The target was a competence protein from Gracilibacillus, possibly a single domain of it.

Target sequence: MYRITKKTLAITPYYDLHFQSKVVETEKEVLSTDAPLQIIQENCLHYGASYEGRKQSVRHHLPFFQKTPIPIHPAHNIYCFPTKSPRSYDCYWLFYAHIYKINAGDYDSSVIHFTNGLQLILAESFHSLQNQYDRTSICKVVFQSLE

Starting minibinder: DDYEVVETATKFDPKDDDYALAVRGKNGDLIIIVITRNQGAIIIRTKNGKITLRFIPREEAEELIKEFQ

Folding the sequences together gives this model.
């Protein structure tokens, strides 16, 4: 099972005979036999509460009922958001702290610019990803104020 | 003033300049004014548990925070 840390930038679907995910870190990429949502769910448990419990906690404070941002480890500033429905086979999970900016790309795509200089191109609109980024920023501030 | 400040958050990432102010009105509603890097938000939680959020320009959130402090 991949362990989410402060070095995790993105968890991406990656389908071949043995793997289901490619995890992008600051210095390397890691292949995993687990699907992206499975990695999120296991890491939620590892850091102290189930994925469903964390979703419910966010929805208790904020009206983010679809594509809910997830506070994986608030004490270490680890927050992520799905790019679409988490049940979709092509859902990416992006980590808020490492995103420098989002730009529109060609043909309703987006370019994610990470603080380490890496770029990720996604087949998701700028509006959709910017909205998810902004919702996650609110989630971060709200959960930090609870401490 | 019909409001009482109940909580403030400090900056956790100085490059983001994040801030939150929670005030409680006489009717029991909780109003949270949030500043993030690119914008602000107003969150209202009514005493019956209804939550609404409206994104606002960051500058408006800053002005609102000044008026409650």
């Amino acid at each position: 099972m991949y362990r989410i840390t402060k070095k995790t930038l993105a968890i991406t679907p990656y389908y071949d005979l043995h793997f289901q995910s490619k995890v992008v870190e600051t210095e390397k990429e890691v292949l995993s036999t687990d699907a992206p949502l499975q990695i999120i769910q296991e890491n939620c448990l590892h850091y102290g509460a189930s994925y469903e419990g964390r979703k419910q906690s966010v929805r208790h404070h904020l009206p983010f009922f679809q594509k809910t941002p997830i506070p994986i480890h608030p004490a270490h500033n680890i927050y992520c958001f799905p790019t679409k429905s988490p049940r979709s086979y092509d859902c990416y999970w992006l980590f808020y702290a490492h995103i420098y900016k989002i730009n529109a790309g060609d043909y309703d795509s987006s370019v994610i610019h990470f603080t380490n200089g890496l770029q990720l191109i996604l087949a998701e609109s700028f509006h959709s990803l910017q909205n998810q980024y902004d919702r996650t920023s609110i989630c971060k501030v709200v959960f930090q104020s609870l401490e | 003033d019909d409001y009482e400040v109940v909580e403030t958050a400090t900056k956790f990432d100085p490059k983001d300049d994040d801030y939150a102010l929670a005030v409680r009105g006489k009717n029991g509603d909780l109003i949270i004014i949030v500043i993030t890097r690119n914008q602000g938000a107003i969150i209202i939680r009514t005493k019956n548990g209804k939550i609404t959020l409206r994104f606002i320009p960051r500058e408006e959130a800053e002005e609102l925070i000044k008026e409650f402090q």

All structures and binding changes here came from a prediction model and its scoring of the interface, not from experiments.

## Variant 1

T36L+Q39R was far inferior to the starting design by the score. Both are binder loop positions: T36 had packed against S137 and I138 on a target helix, and Q39 against nearby D134. The variant could not be placed confidently, so neither larger side chain could be singled out.

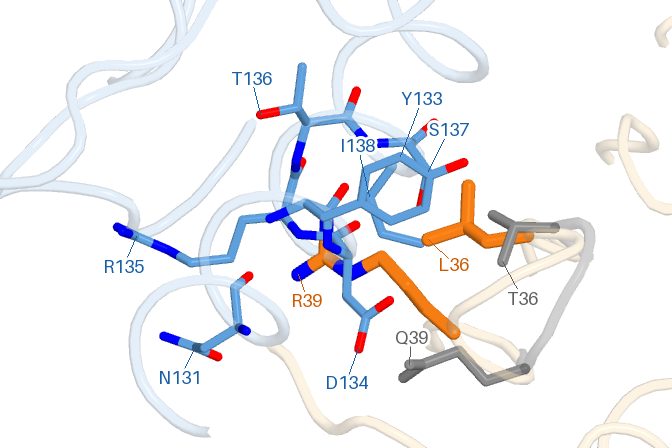
T36L+Q39R overlaid on the starting pose near target D134, S137 and I138, with old side chains gray, new ones orange and target residues blue. Throughout, dashed lines are the polar contacts of just the one model drawn; the discussion ignores those that don't recur across predictions.

## Variant 2

E7L+I43M was predicted to impair binding severely and gave no reliable complex. E7, on the binder's first strand, had only grazed target S145, while I43 on strand 4 had rested against target L62. Flexible methionine may have filled that spot less well than branched isoleucine.

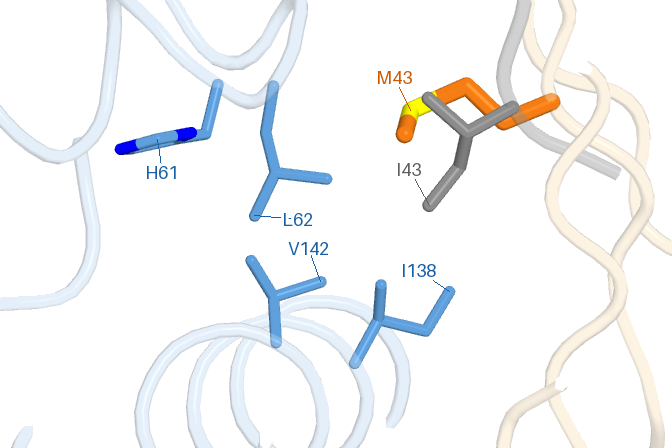
I43M beside target H61, L62, I138 and V142.

## Variant 3

F12N+T36L+Q39R also scored far below the starting design, with no dependable pose. It repeated the loop pair and removed a strand 1 aromatic ring that had lain against target Q144. Since the pair had already fared badly, this said little about F12.

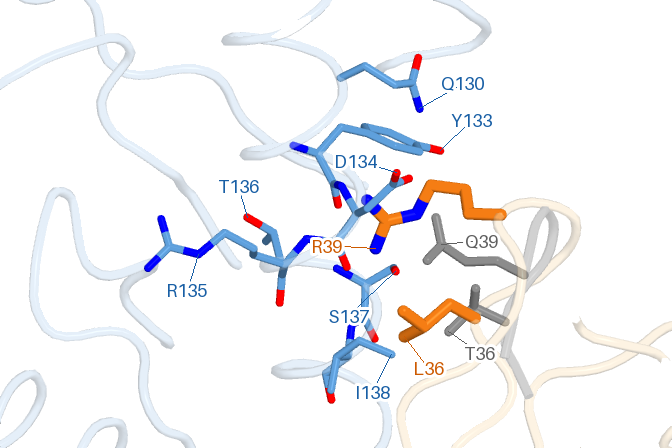
T36L+Q39R overlaid on the starting pose near target D134, S137 and I138.

## Variant 4

With F12D+T36V+N48D, predicted binding fell sharply and the docking became uncertain. Binder loop residue N48 had no stable target contact, so the direct changes were the loss of the ring against target Q144 and of the T36 hydroxyl near target S137. Valine nearly matches threonine in shape, but its effect was not isolated.

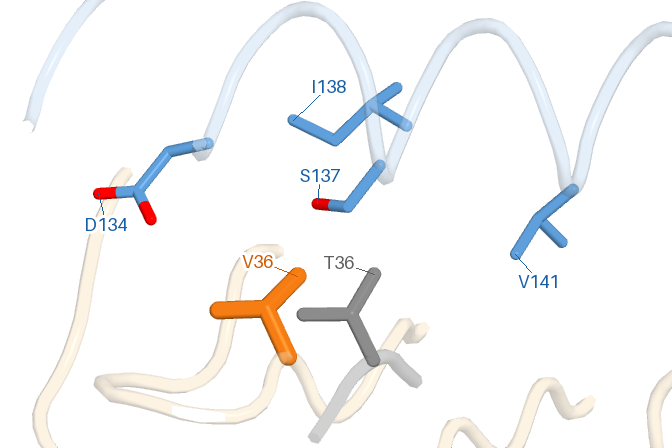
T36V beside target D134, S137, I138 and V141.

## Variant 5

T10R+D18I+Q39R was superior by the score and became the baseline. Where glutamine had only packed, R39 formed a salt bridge with target D134 and a hydrogen bond to target N131. Binder N38 also gained a hydrogen bond to D134. On strand 2, I18 gave up the aspartate's salt bridge to target K140 but kept contact with V141, a natural partner for a hydrophobic side chain. Position 10 had no consistent contact before or after.

Q39R was evidently tolerated, which shifted suspicion for variants 1 and 3 toward T36L.

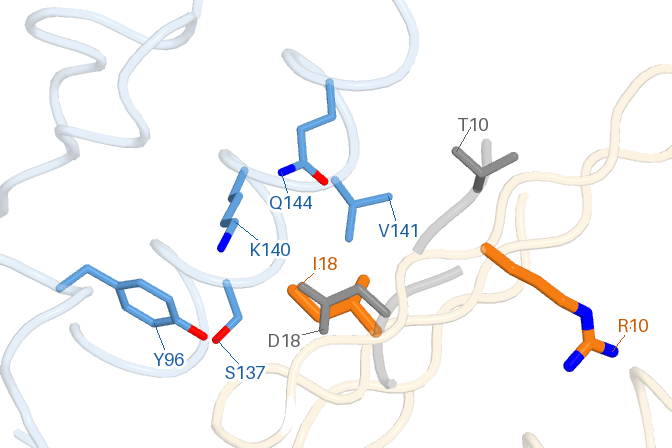
D18I+T10R near target Y96, S137, K140, V141 and Q144.

## Variant 6

K11I+T36L was far inferior to the new baseline by the score and had no trustworthy pose. K11 on strand 1 had not engaged the target, whereas T36 had sat against target S137. A third poor result with L36 suggested that this site favored a small, perhaps polar, side chain.

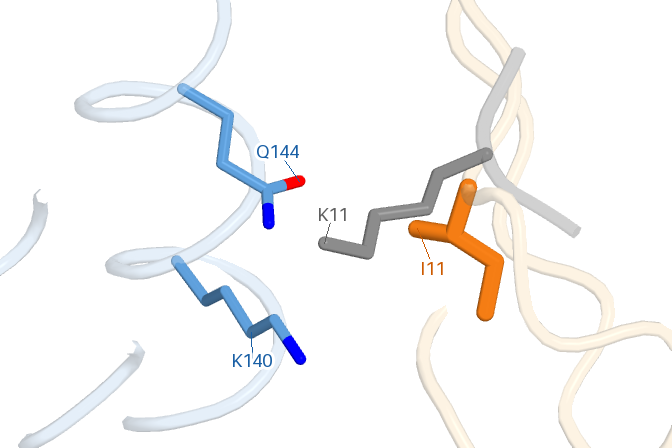
K11I overlaid on the baseline pose near target K140 and Q144.

## Variant 7

K15A+L53R was predicted to impair binding heavily, leaving the binder's placement unresolved. Loop residue K15 had just brushed target T115, but L53 on strand 5 had packed against P63 and F64 in a target loop. Putting a charge on that nonpolar patch was the likelier cause.

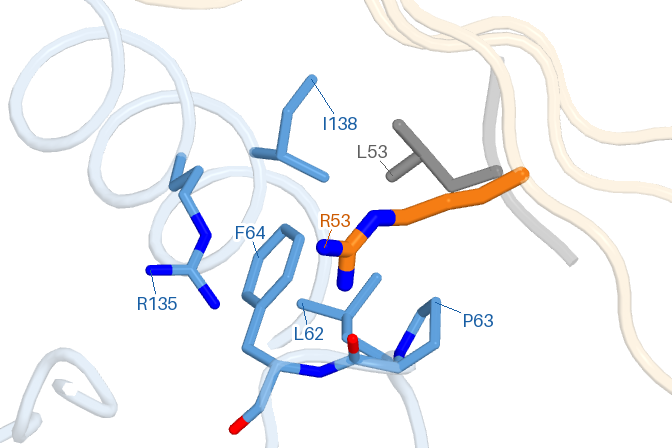
L53R overlaid on the baseline pose near target L62, P63, F64 and I138.

## Variant 8

A large drop in predicted binding followed N38D+F55S, again without a credible complex. Binder N38 had hydrogen-bonded to target D134, so aspartate would set two negative charges together. F55 on strand 5 had covered target D134, R135 and I138, which serine is too small to do. Either change could have been responsible.

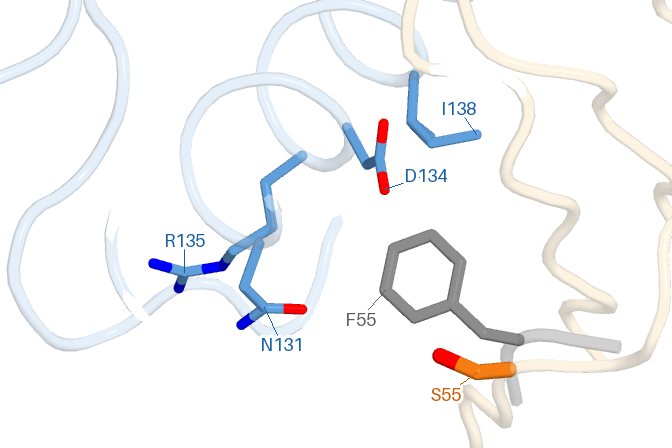
F55S overlaid on the baseline pose near target D134, R135 and I138.

## Variant 9

E7R+K11I was predicted to improve binding, and both strand 1 substitutions were carried forward. Where glutamate had barely reached, R7 packed against target S145 and L146 and hydrogen-bonded to the S145 backbone. I11 turned an idle position into a contact with target K140, V141 and Q144, probably by covering the nonpolar parts of those side chains. Binder K15 also gained contacts with target Y96 and A97.

The pair shared the credit, and the result further implicated T36L in variant 6.

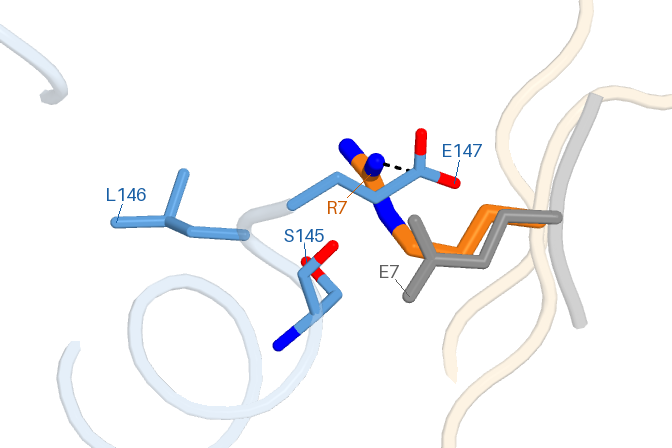
E7R beside target S145, L146 and E147.

## Variant 10

By the score, R7H+K15F+R39T was far inferior. The shorter H7 still touched target S145 but lost the backbone hydrogen bond and the L146 contact. F15 packed against target Y100 instead of hydrogen-bonding to Y133 and the Y96 backbone. T39 merely touched target D134, without the salt bridge or the bond to N131. Binder D16 also lost its hydrogen bonds to target Y96 and Y133.

Together, these losses suggested that the long, positively charged donors mattered, without showing which mattered most.

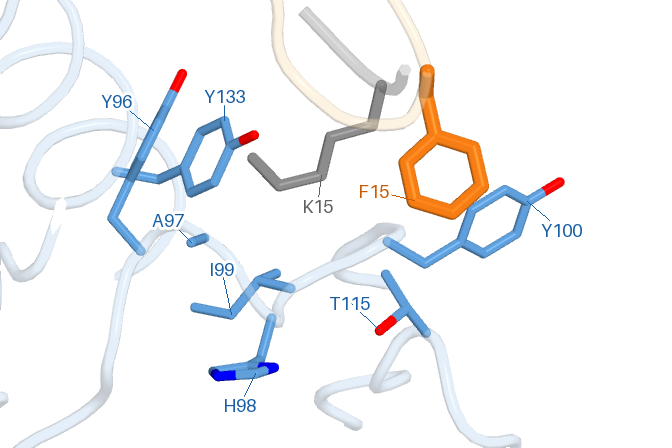
K15F among target Y96, A97, I99, Y100 and Y133.

## Variant 11

E4K+A20L came out superior by the score and replaced the baseline. On strand 2, A20 had reached only target V141, while leucine extended to V142 and S145 as well. Binder V34 picked up target I138, although L53 lost that contact and R7 lost target L146. Position 4 on strand 1 stayed clear of the target, so fuller coverage of the two valines was the more plausible explanation.

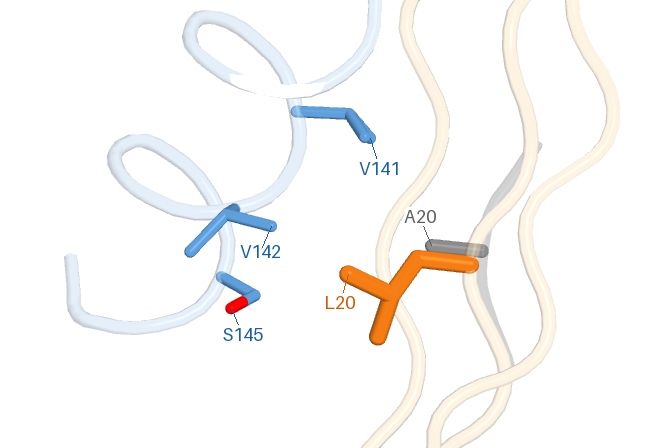
A20L beside target V141, V142 and S145.

## Variant 12

R45K+L53M was predicted to impair binding greatly, and no convincing pose emerged. R45 on strand 4 had hydrogen-bonded to the backbone of target H60, and L53 had lain against target P63 and F64. Both substitutions were conservative, so leucine's shape or arginine's reach may have mattered beyond general chemistry.

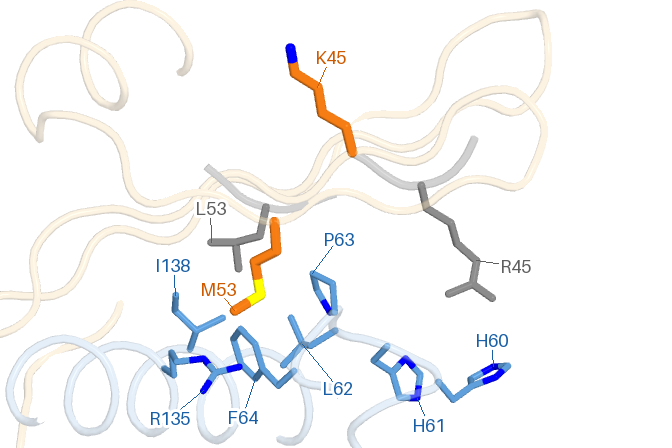
L53M+R45K overlaid on the baseline pose near target H60, P63 and F64.

## Variant 13

V34L+I43L+R45E fell far below the baseline by the score and could not be docked with confidence. V34 on strand 3 had packed against target I138 and V141, and I43 against target L62. Leucine reshapes both contacts and is less suited to a strand than these beta-branched residues. Glutamate at binder position 45 also could not donate a hydrogen bond to the target's H60 backbone. The three effects were inseparable.

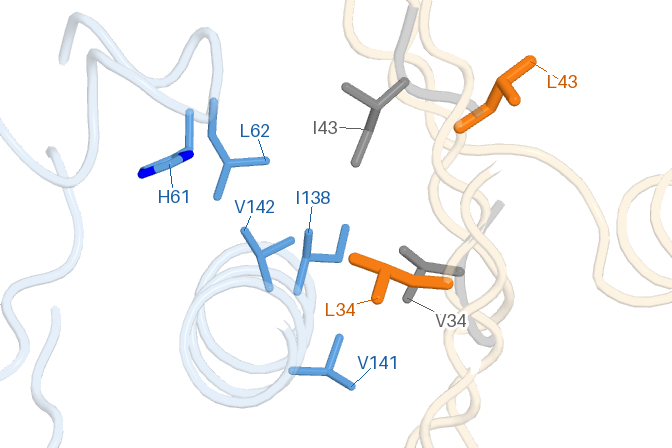
V34L+I43L overlaid on the baseline pose near target L62, I138 and V141.

## Variant 14

R45K+I51L left predicted binding essentially unchanged and was not kept. K45 lost the hydrogen bond and only skimmed target H60. On strand 5, L51 retained isoleucine's contacts with target H61 and P63 and added L62. The H60 bond therefore looked dispensable, making L53M the likelier problem in variant 12.

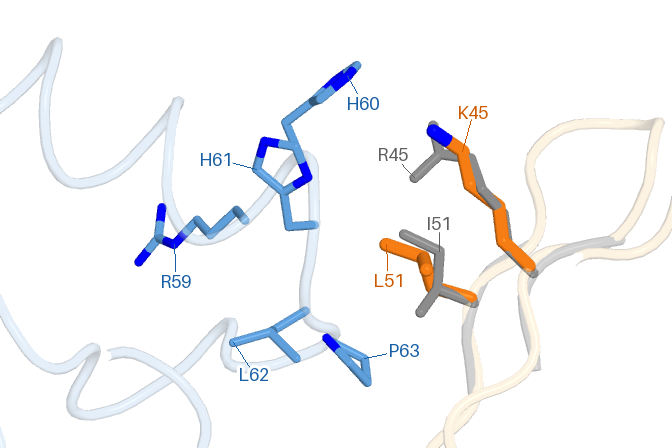
I51L+R45K beside target H60, H61, L62 and P63.

## Variant 15

I18L+A41R+L53P was markedly inferior by the score, with no well-defined pose. I18 had packed against target S137 and V141, and A41 on strand 4 had lightly touched target I138, where a bulky arginine might not fit. Proline at binder position 53 removes a backbone hydrogen-bond donor, and may have distorted the strand facing target P63 and F64.

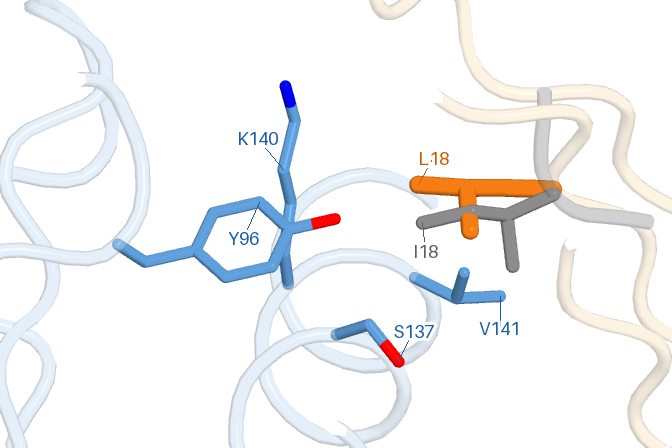
I18L beside target Y96, S137, K140 and V141.

## Variant 16

D13S+R45K was predicted to improve binding and became the baseline. Binder loop position 13 had no lasting target contact in either form, and K45 again traded the hydrogen bond to target H60 for a glancing touch. The contacts did not explain the gain.

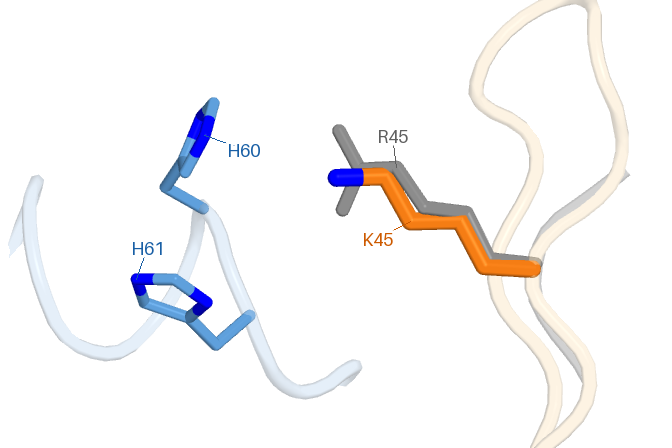
R45K beside target H60 and H61.

## Variant 17

D16E+I51L was level with the baseline by the score and was not adopted. In the binder loop, E16 preserved the aspartate's hydrogen bond to target Y96 and salt bridge to K140, and L51 again added target L62. Neighboring binder K15, however, lost its contacts with target Y96, A97 and the I99 backbone, possibly offsetting any benefit.

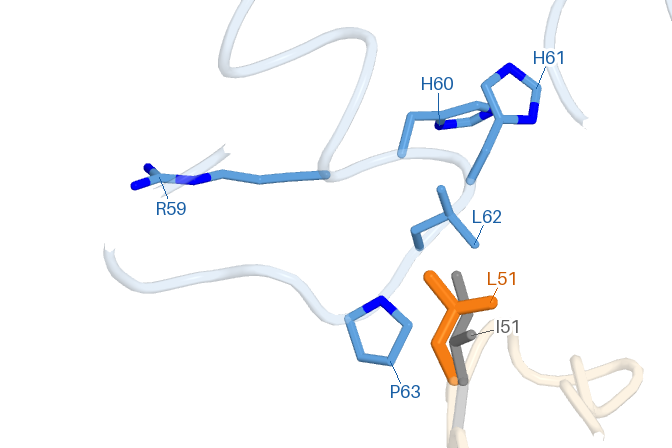
I51L beside target H60, H61, L62 and P63.

## The final design and the target's preferences

Variant 16 was the best overall, far superior to the start by the score and with a confidently predicted interface. It carried E4K+E7R+T10R+K11I+D13S+D18I+A20L+Q39R+R45K.

Final sequence: DDYKVVRTARIFSPKDDIYLLAVRGKNGDLIIIVITRNRGAIIIKTKNGKITLRFIPREEAEELIKEFQ

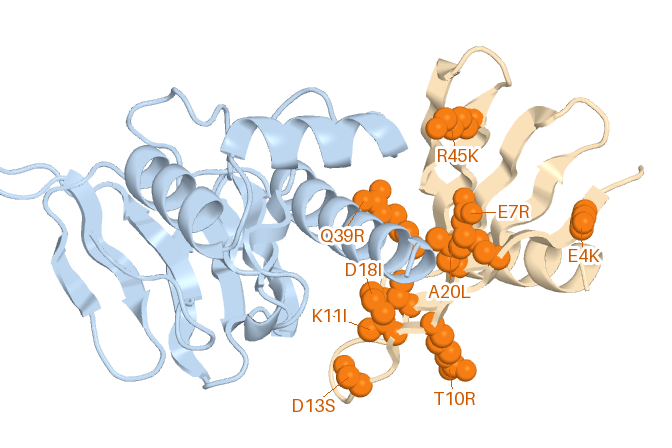
The final complex, with the target pale blue, the binder pale orange and side chains that differ from the start shown as orange spheres.

The predictions favored hydrophobic coverage of the target helix from S137 to S145, supplied by binder I11, I18, L20 and V34, with F55 against target D134 and I138. A second patch, target H61 to F64, was covered by binder I43, L53 and either isoleucine or leucine at 51.

Around those patches, they favored matched polar groups: binder R39 and N38 at target D134, an acid at binder position 16 for target K140 and Y96, K15 donating hydrogen bonds to target Y133 and nearby backbone, and R7 reaching target S145.

The predictions argued most consistently against replacing binder T36 or L53. Variants that altered I43, shrank F55, or put an acid at 38 or bulk at 41 also scored poorly. Every variant combined substitutions, so these preferences for individual positions remain inferences.